Shaping a nanobody against SoxS

An arginine on a helix of SoxS offers a binder several things at once: a positive charge, groups that donate hydrogen bonds, and a long aliphatic stem to pack against. It lies within the site studied here, among acidic, basic and hydrophobic neighbours. SoxS is the transcriptional regulator of the superoxide response in Enterobacterales, and the binder is a nanobody. Every structure and outcome below is a computed prediction, and none comes from an assay.

The target sequence is: MSHQQIVQTLIEWIDEHIDQPLNIDVVARKSGYSKWYLQRMFRQVMHQTLGDYIRQRRLSMAAVELRTTQRPIFDIAMDLGYVSQQTFSRVFRREFDRTPSDYRHQISA

The starting nanobody is: QVQLVETGGGLVQPGGSLRLSCTASGFEIRILAMTWYRQAPGKQRELVAVIKSGRNRTNYTDSVRGRFTISRDNTKNMVYLQMNSLKPEDTAVYYCNVDARDSWGQGTQVTVSS

The predicted pose of the binder on its target:
């Protein structure tokens, strides 16, 4: 398999398990690659670290949940693997420049 | 450089059907959530349907559930909305959207009228 194919397979697996504790050790065990080689492949293909990718995917999925459901923000944060709503809100605001509540309600054209 | 172009709208009688298409360029939709929104005159833009990445995980607003079907073709980088049993209250401009971001195309007009 090419590095692009390997990374694509891993990305799909990560997406399916994004609501669980994920870090480089977990992904390395799943893939059978060393942590160093895995990070090298991610940088080559995705131009970012695995950790940054997981964080960005969790934030993007949260943004989708906020605007496509009425689920409580606490439940969204917990289901996507955040340890607390406080942590989720801080990370979300840093990335989206708005609180989760504001982001949910500011979709008018 | 990201662009979304909606097509397939038109005038249709109540009970009719239309299929909307959304062509994405400048990015791959395979790992992204894609949504359809609609905006009727004088109203706020509202969710219609979402399709998430990886598998066909879909959700719909209650008023269209069972009548509309969202689908995607990752090889063509396209998203579709099959709209059946159309009602006058479905009249709106329909927009596709990526990862619920605040980036919108021109949309496609759907008009359901006798």
């Amino acid at each position: 398999m090419s590095h692009q194919q390997i990374v694509q397979t891993l990305i799909e697996w990560i997406d399916e398990h994004i609501d669980q504790p994920l870090n480089i050790d977990v992904v390395a065990r799943k893939s059978g690659y060393s942590k160093w080689y895995l990070q090298r492949m991610f940088r080559q293909v995705m131009h970012q670290t695995l950790g940054d990718y997981i964080r960005q995917r969790r934030l993007s999925m949260a943004a989708v949940e906020l605007r496509t459901t009425q689920r409580p923000i606490f439940d969204i944060a917990m289901d996507l693997g955040y340890v607390s709503q406080q942590t989720f809100s801080r990370v979300f605001r840093r990335e989206f420049d708005r609180t989760p509540s504001d982001y949910r309600h500011q979709i008018s054209a | 450089q990201v662009q979304l172009v909606e097509t397939g709208g038109g005038l249709v009688q109540p009970g009719g059907s239309l299929r909307l298409s959304c062509t994405a360029s400048g990015f791959e939709i395979r790992i992204l959530a894609m949504t359809w929104y609609r905006q009727a005159p004088g109203k706020q833009r509202e969710l219609v349907a979402v399709i998430k990445s990886g598998r066909n995980r879909t959700n719909y607003t209650d008023s269209v559930r069972g009548r509309f079907t969202i689908s995607r073709d990752n090889t063509k980088n396209m998203v579709y909305l099959q709209m059946n049993s159309l009602k006058p209250e479905d009249t709106a401009v329909y927009y596709c959207n990526v990862d619920a971001r605040d980036s919108w195309g021109q949309g496609t007009q759907v008009t359901v009228s006798s």

Residues are numbered sequentially along each chain, without an antibody numbering scheme. At the start, the nanobody's CDR3 sits against that arginine, Arg67 of SoxS. CDR1 reaches the target's Glu12, Arg57 and Val64, CDR2 meets its Glu65 and Thr68, and the framework rests on its Thr68, Ile107 and Ala109. Each candidate carries one swap in the nanobody and is compared with the working design, the best found up to that point.

Swapping aspartate 102 to asparagine in CDR3 makes the nanobody less likely to bind, by the model. The aspartate forms salt bridges with the target's Arg67 and Arg98, whereas the candidate has no reliable pose. Asparagine is nearly the same shape but neutral, which suggests that the negative charge matters between these arginines.

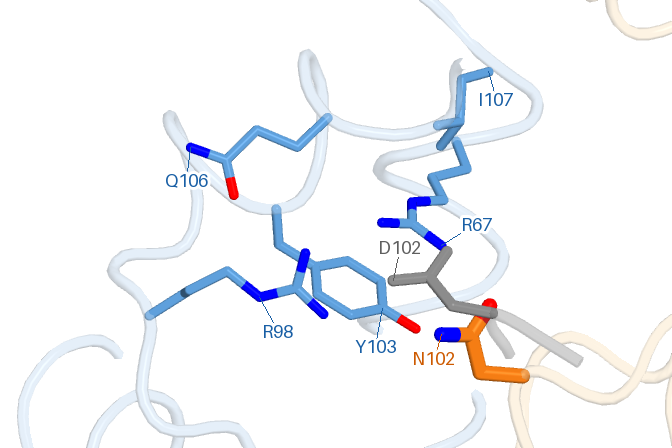
Aspartate 102 to asparagine, overlaid on the earlier pose near SoxS Arg67 and Arg98, with the old side chain gray, the new one orange and target residues blue. Here and below, any dashes link polar atoms that lie close in one sampled model; only those that persist from model to model count as bonds in the text.

Changing aspartate 99 to asparagine, also in CDR3, lowers the predicted likelihood of binding. The aspartate only grazes the target's Arg57, Ser60, Ala63, Val64 and Tyr103, yet without it the model cannot place the nanobody with confidence. Such light contacts do not explain the loss.

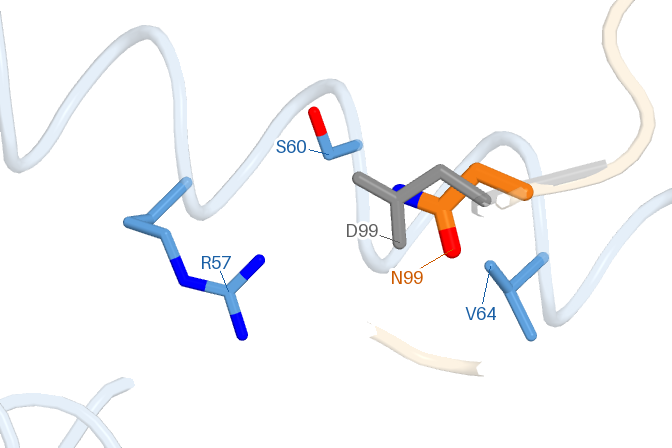
Aspartate 99 to asparagine, overlaid on the earlier pose beside SoxS Arg57, Ser60 and Val64.

With alanine 100 changed to phenylalanine, the model finds binding less likely. This CDR3 alanine packs against the target's Val64 and Arg67, while its backbone hydrogen-bonds to Arg67 and Tyr103. The candidate yields no dependable pose, perhaps because a ring is hard to fit where the main chain comes so close to SoxS.

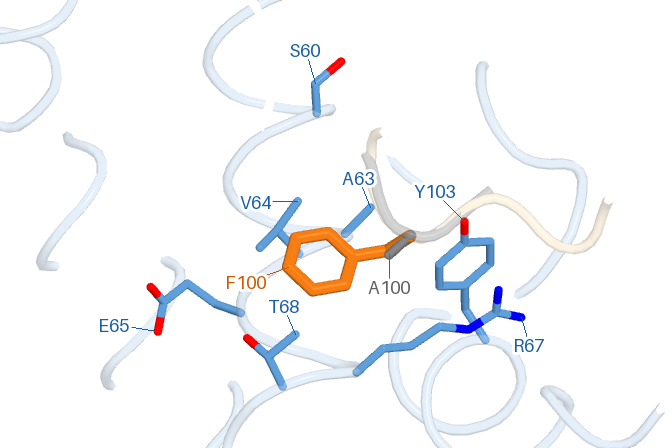
Alanine 100 to phenylalanine, overlaid on the earlier pose among SoxS Val64, Arg67, Thr68 and Tyr103.

The swap of aspartate 102 to tyrosine gives a candidate less likely to bind, by the model, and its placement is uncertain. Tyrosine can stack against arginine, but it cannot reproduce the salt bridges to the target's Arg67 and Arg98. With the asparagine result, this points to a need for charge.

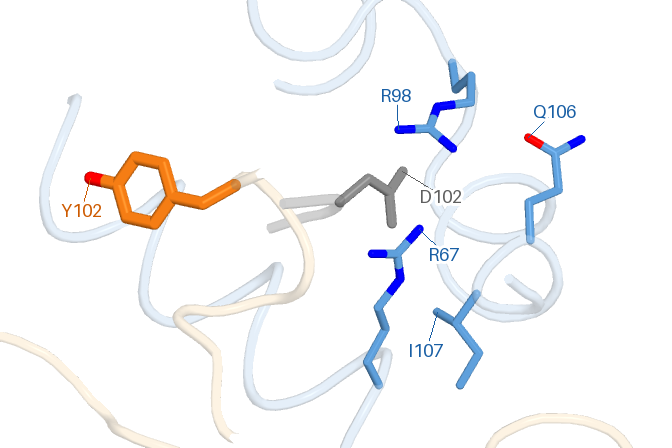
Aspartate 102 to tyrosine, overlaid on the earlier pose near SoxS Arg67 and Arg98.

Replacing arginine 101 with tyrosine in CDR3 reduces the modelled chance of binding. The arginine lies against the target's Phe96, and although another aromatic ring might seem a natural partner, no convincing pose emerges. The reach, flexibility or charge of arginine could each be what is missed.

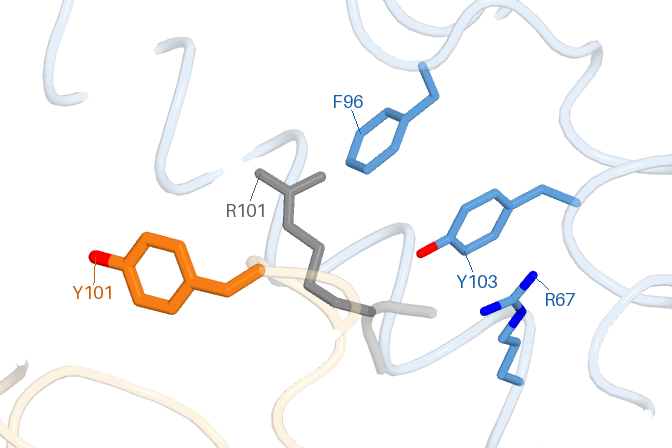
Arginine 101 to tyrosine, overlaid on the earlier pose beside SoxS Arg67, Phe96 and Tyr103.

When aspartate 99 becomes serine, binding is predicted to be less likely. The light touches around the target's Ser60 and Val64 give way to an unresolved pose, so a smaller polar side chain does not stand in for the aspartate.

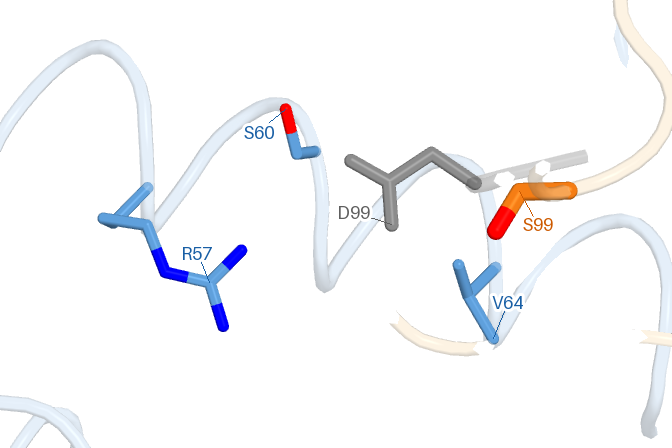
Aspartate 99 to serine, overlaid on the earlier pose beside SoxS Arg57, Ser60 and Val64.

Taking aspartate 99 to tyrosine leaves the nanobody less likely to bind, by the model, again without a trustworthy pose. Replacements of similar, smaller and larger size all lack the carboxylate. It may support the shape of CDR3 or complement the target's nearby Arg57, though the contacts establish neither role.

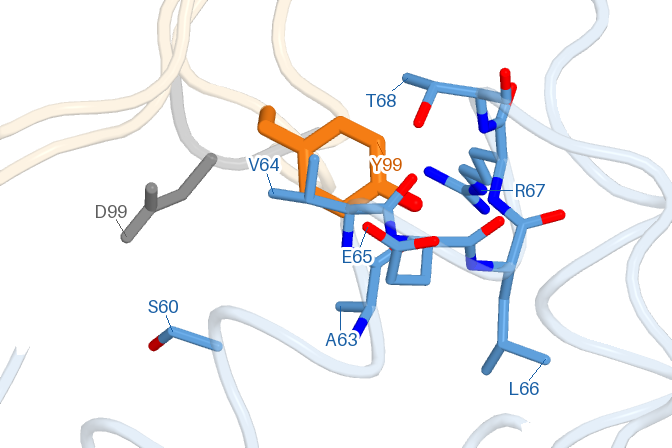
Aspartate 99 to tyrosine, overlaid on the earlier pose near SoxS Ser60, Ala63, Val64 and Arg67.

In CDR2, arginine 55 to glutamate makes predicted binding less likely. The arginine merely brushes the target's Glu16, and the candidate cannot be placed reliably. Because SoxS presents Asp15, Glu16 and Asp19 here, repulsion of the new negative charge is a plausible cause. The working design is still the starting sequence.

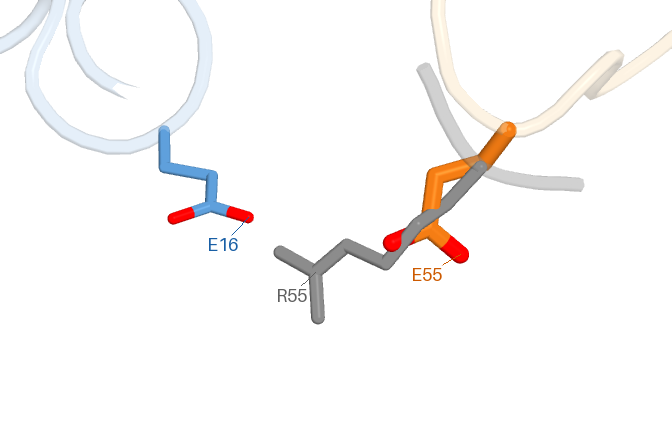
Arginine 55 to glutamate beside SoxS Glu16.

Turning glycine 54 to proline makes the nanobody far more likely to bind, by the model. The CDR2 glycine scarcely reaches the target's Asp15, whereas proline packs against Glu16 and Asp19, and the neighbouring nanobody Arg55 gains a salt bridge to that Asp19. Proline adds packing surface and restricts the backbone, so it may hold the loop in a shape that presents the arginine to the acidic patch. This candidate becomes the working design.

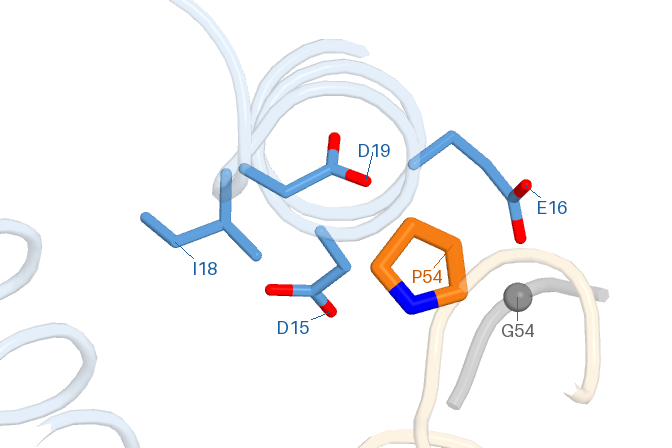
Glycine 54 to proline, with the old binder overlaid on the new pose, near SoxS Asp15, Glu16, Ile18 and Asp19.

The adjacent swap, serine 53 to threonine, raises the predicted likelihood of binding. Serine has no consistent contact, while threonine lightly touches the target's Arg57 and Met61, and the nanobody's Lys52 now packs against SoxS Val64. The added methyl group may settle the loop while retaining the hydroxyl. Thr53 joins Pro54 in the working design.

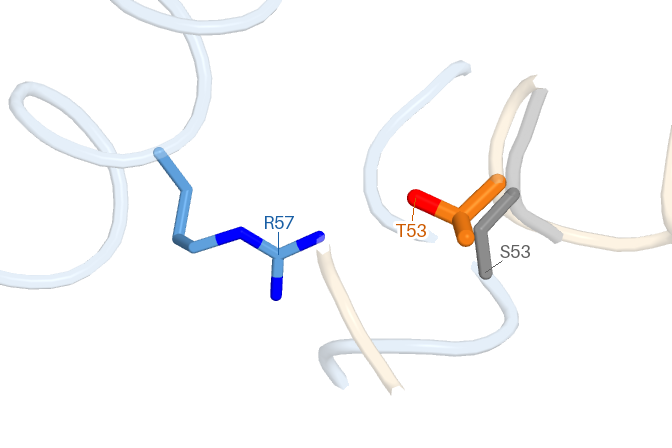
Serine 53 to threonine beside SoxS Arg57.

With arginine 55 swapped to tryptophan, the candidate is far less likely to bind, by the model. The arginine now hydrogen-bonds to the backbone of the target's Glu16 and pairs with Asp19, but tryptophan only skims Glu16, and the pose shifts. In CDR1, Arg30 loses its salt bridge to SoxS Asp15, and Ile31 trades packing on SoxS Asp15 and Arg57 for Ile11. Both this swap and the glutamate are consistent with the acidic patch favoring a positive partner.

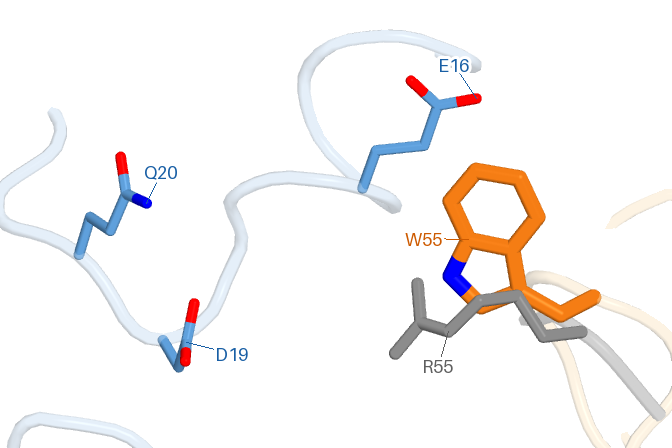
Arginine 55 to tryptophan near SoxS Glu16, Asp19 and Gln20.

The model judges binding far less likely after threonine 53 is changed to isoleucine. The faint contact with the target's Arg57 remains, that with Met61 goes, and the framework's Trp104 loses its hydrogen bond to the backbone of SoxS Ser108. These changes hardly account for so large a drop. Since threonine outdoes both serine and isoleucine, the position may suit a small branched side chain with a hydroxyl.

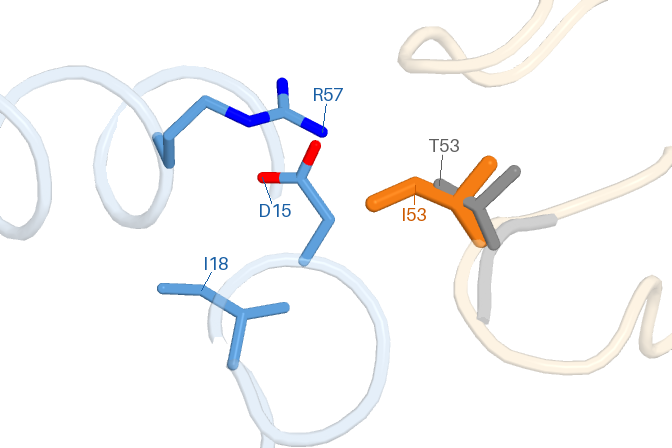
Threonine 53 to isoleucine near SoxS Asp15, Ile18 and Arg57.

Exchanging threonine 35 for asparagine at the end of CDR1 sharply lowers the modelled chance of binding. The threonine only just meets the target's Thr68, yet the candidate has no settled pose. The contact alone does not explain this, and the threonine may instead support the nanobody's own structure.

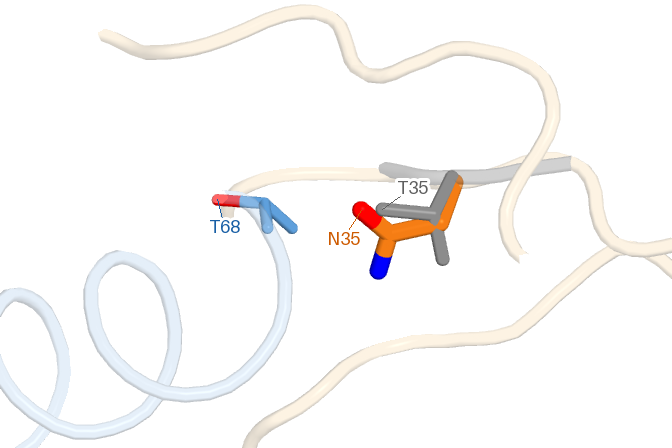
Threonine 35 to asparagine, overlaid on the earlier pose beside SoxS Thr68.

Isoleucine 29 to asparagine, in CDR1, yields a candidate more likely to bind, by the model. Isoleucine makes no lasting contact, and asparagine only grazes the target's Gln56 and Arg57, but its neighbours rearrange. The nanobody's Arg30 gains packing and a salt bridge with SoxS Glu12, and takes over from Ile31 the backbone hydrogen bond to SoxS Arg57. Ile31 also stops packing on the target's Asp15 and Arg57. The benefit may therefore come from how the loop sits, and Asn29 is carried into the working design.

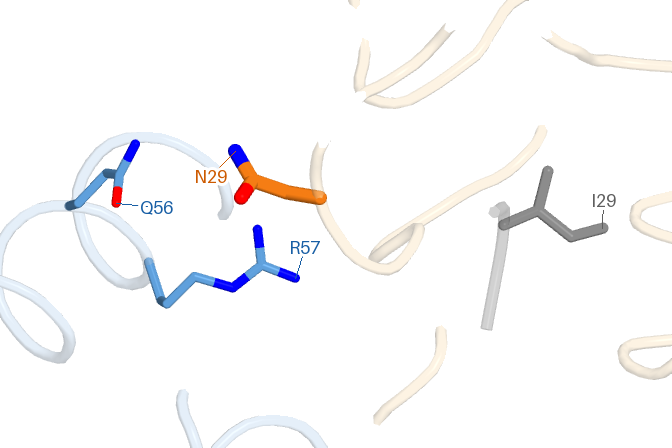
Isoleucine 29 to asparagine, with the old binder overlaid on the new pose, beside SoxS Gln56 and Arg57.

Swapping alanine 100 to tyrosine makes predicted binding far less likely. Tyrosine keeps the packing on the target's Val64 and Arg67 and adds Thr68, but of the backbone hydrogen bonds only the one to Tyr103 survives. The nanobody's Arg101 loses its hydrogen bond to SoxS Ser60 and its packing on Phe96, and Trp104 stops packing on SoxS Ile107. A hydrogen bond gained between the nanobody's Arg55 and the backbone of SoxS Glu16 does not compensate. As with phenylalanine, the ring seems too bulky for CDR3 to seat closely.

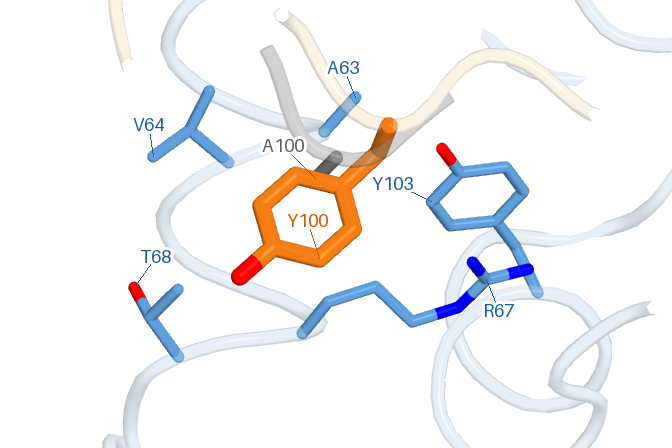
Alanine 100 to tyrosine among SoxS Ala63, Val64, Arg67, Thr68 and Tyr103.

Changing arginine 30 to proline in CDR1 leaves the nanobody about as likely to bind, by the model. Packing on the target's Ile11 and Glu12 disappears, as do the salt bridges to Glu12 and Asp15. The backbone hydrogen bond to SoxS Arg57 persists, and the framework's Tyr37 gains packing on SoxS Ile107. The salt bridges may add little, or proline's rigidity and the new contact may offset their loss. The working design keeps its arginine.

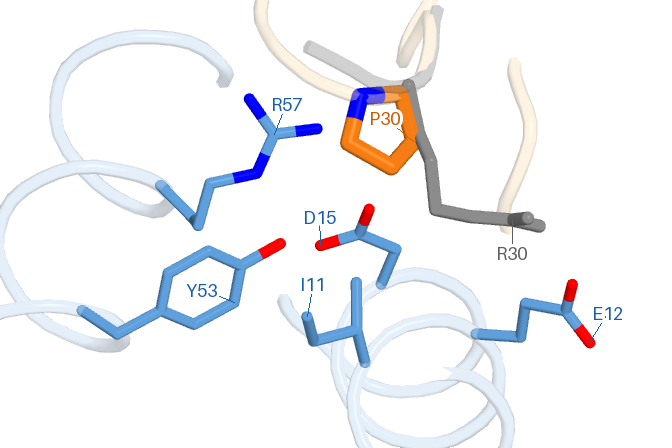
Arginine 30 to proline near SoxS Ile11, Glu12, Asp15 and Arg57.

The best design overall combines glycine 54 to proline, serine 53 to threonine and isoleucine 29 to asparagine. By the model it is far more likely to bind than the starting nanobody, and its interface is predicted with confidence.

Its sequence is: QVQLVETGGGLVQPGGSLRLSCTASGFENRILAMTWYRQAPGKQRELVAVIKTPRNRTNYTDSVRGRFTISRDNTKNMVYLQMNSLKPEDTAVYYCNVDARDSWGQGTQVTVSS

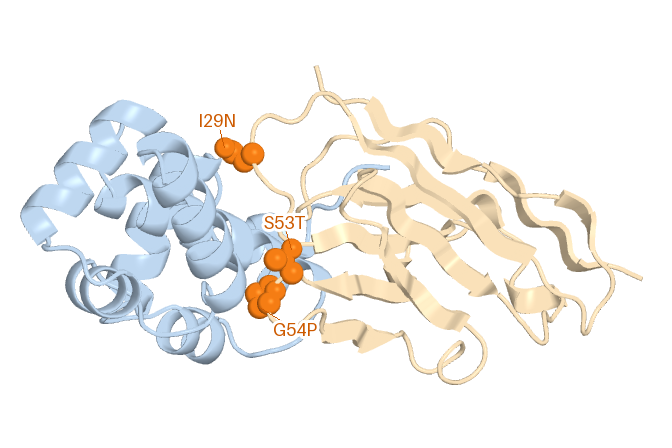
The whole final complex, with SoxS pale blue, the nanobody pale orange and the side chains that differ from the start as orange spheres.

The predictions favor a binder that matches two oppositely charged regions of SoxS. At the target's Arg67 and Arg98, they favor a CDR3 with a carboxylate at 102 and a small residue at 100 whose backbone can hydrogen-bond, together with Arg101 against SoxS Phe96 and Ser60. At the acidic patch around the target's Glu16 and Asp19, they favor a CDR2 with threonine at 53, proline at 54 and arginine at 55. In CDR1, asparagine is preferred to isoleucine at 29, and position 30 keeps its backbone hydrogen bond to SoxS Arg57 with either arginine or proline.

Other nanobody residues complete the modelled interface, though no swap tests them. Lys52 pairs with the target's Glu65, and the nanobody's own Arg57 with SoxS Asp19 and Glu65. Leu32, Ala33, Leu47 and Val50 cover the target's Met61, Val64 and Thr68, while Arg45 and Trp104 meet its tail from Ile107 to Ala109. The predictions argue against neutral residues at 99 or 102, aromatic rings at 100 or 101, an acidic or bulky aromatic residue at 55, isoleucine at 53 and asparagine at 35. They also favor care with residues such as Asp99 and Thr35, which hardly touch SoxS yet tolerate none of the replacements tried.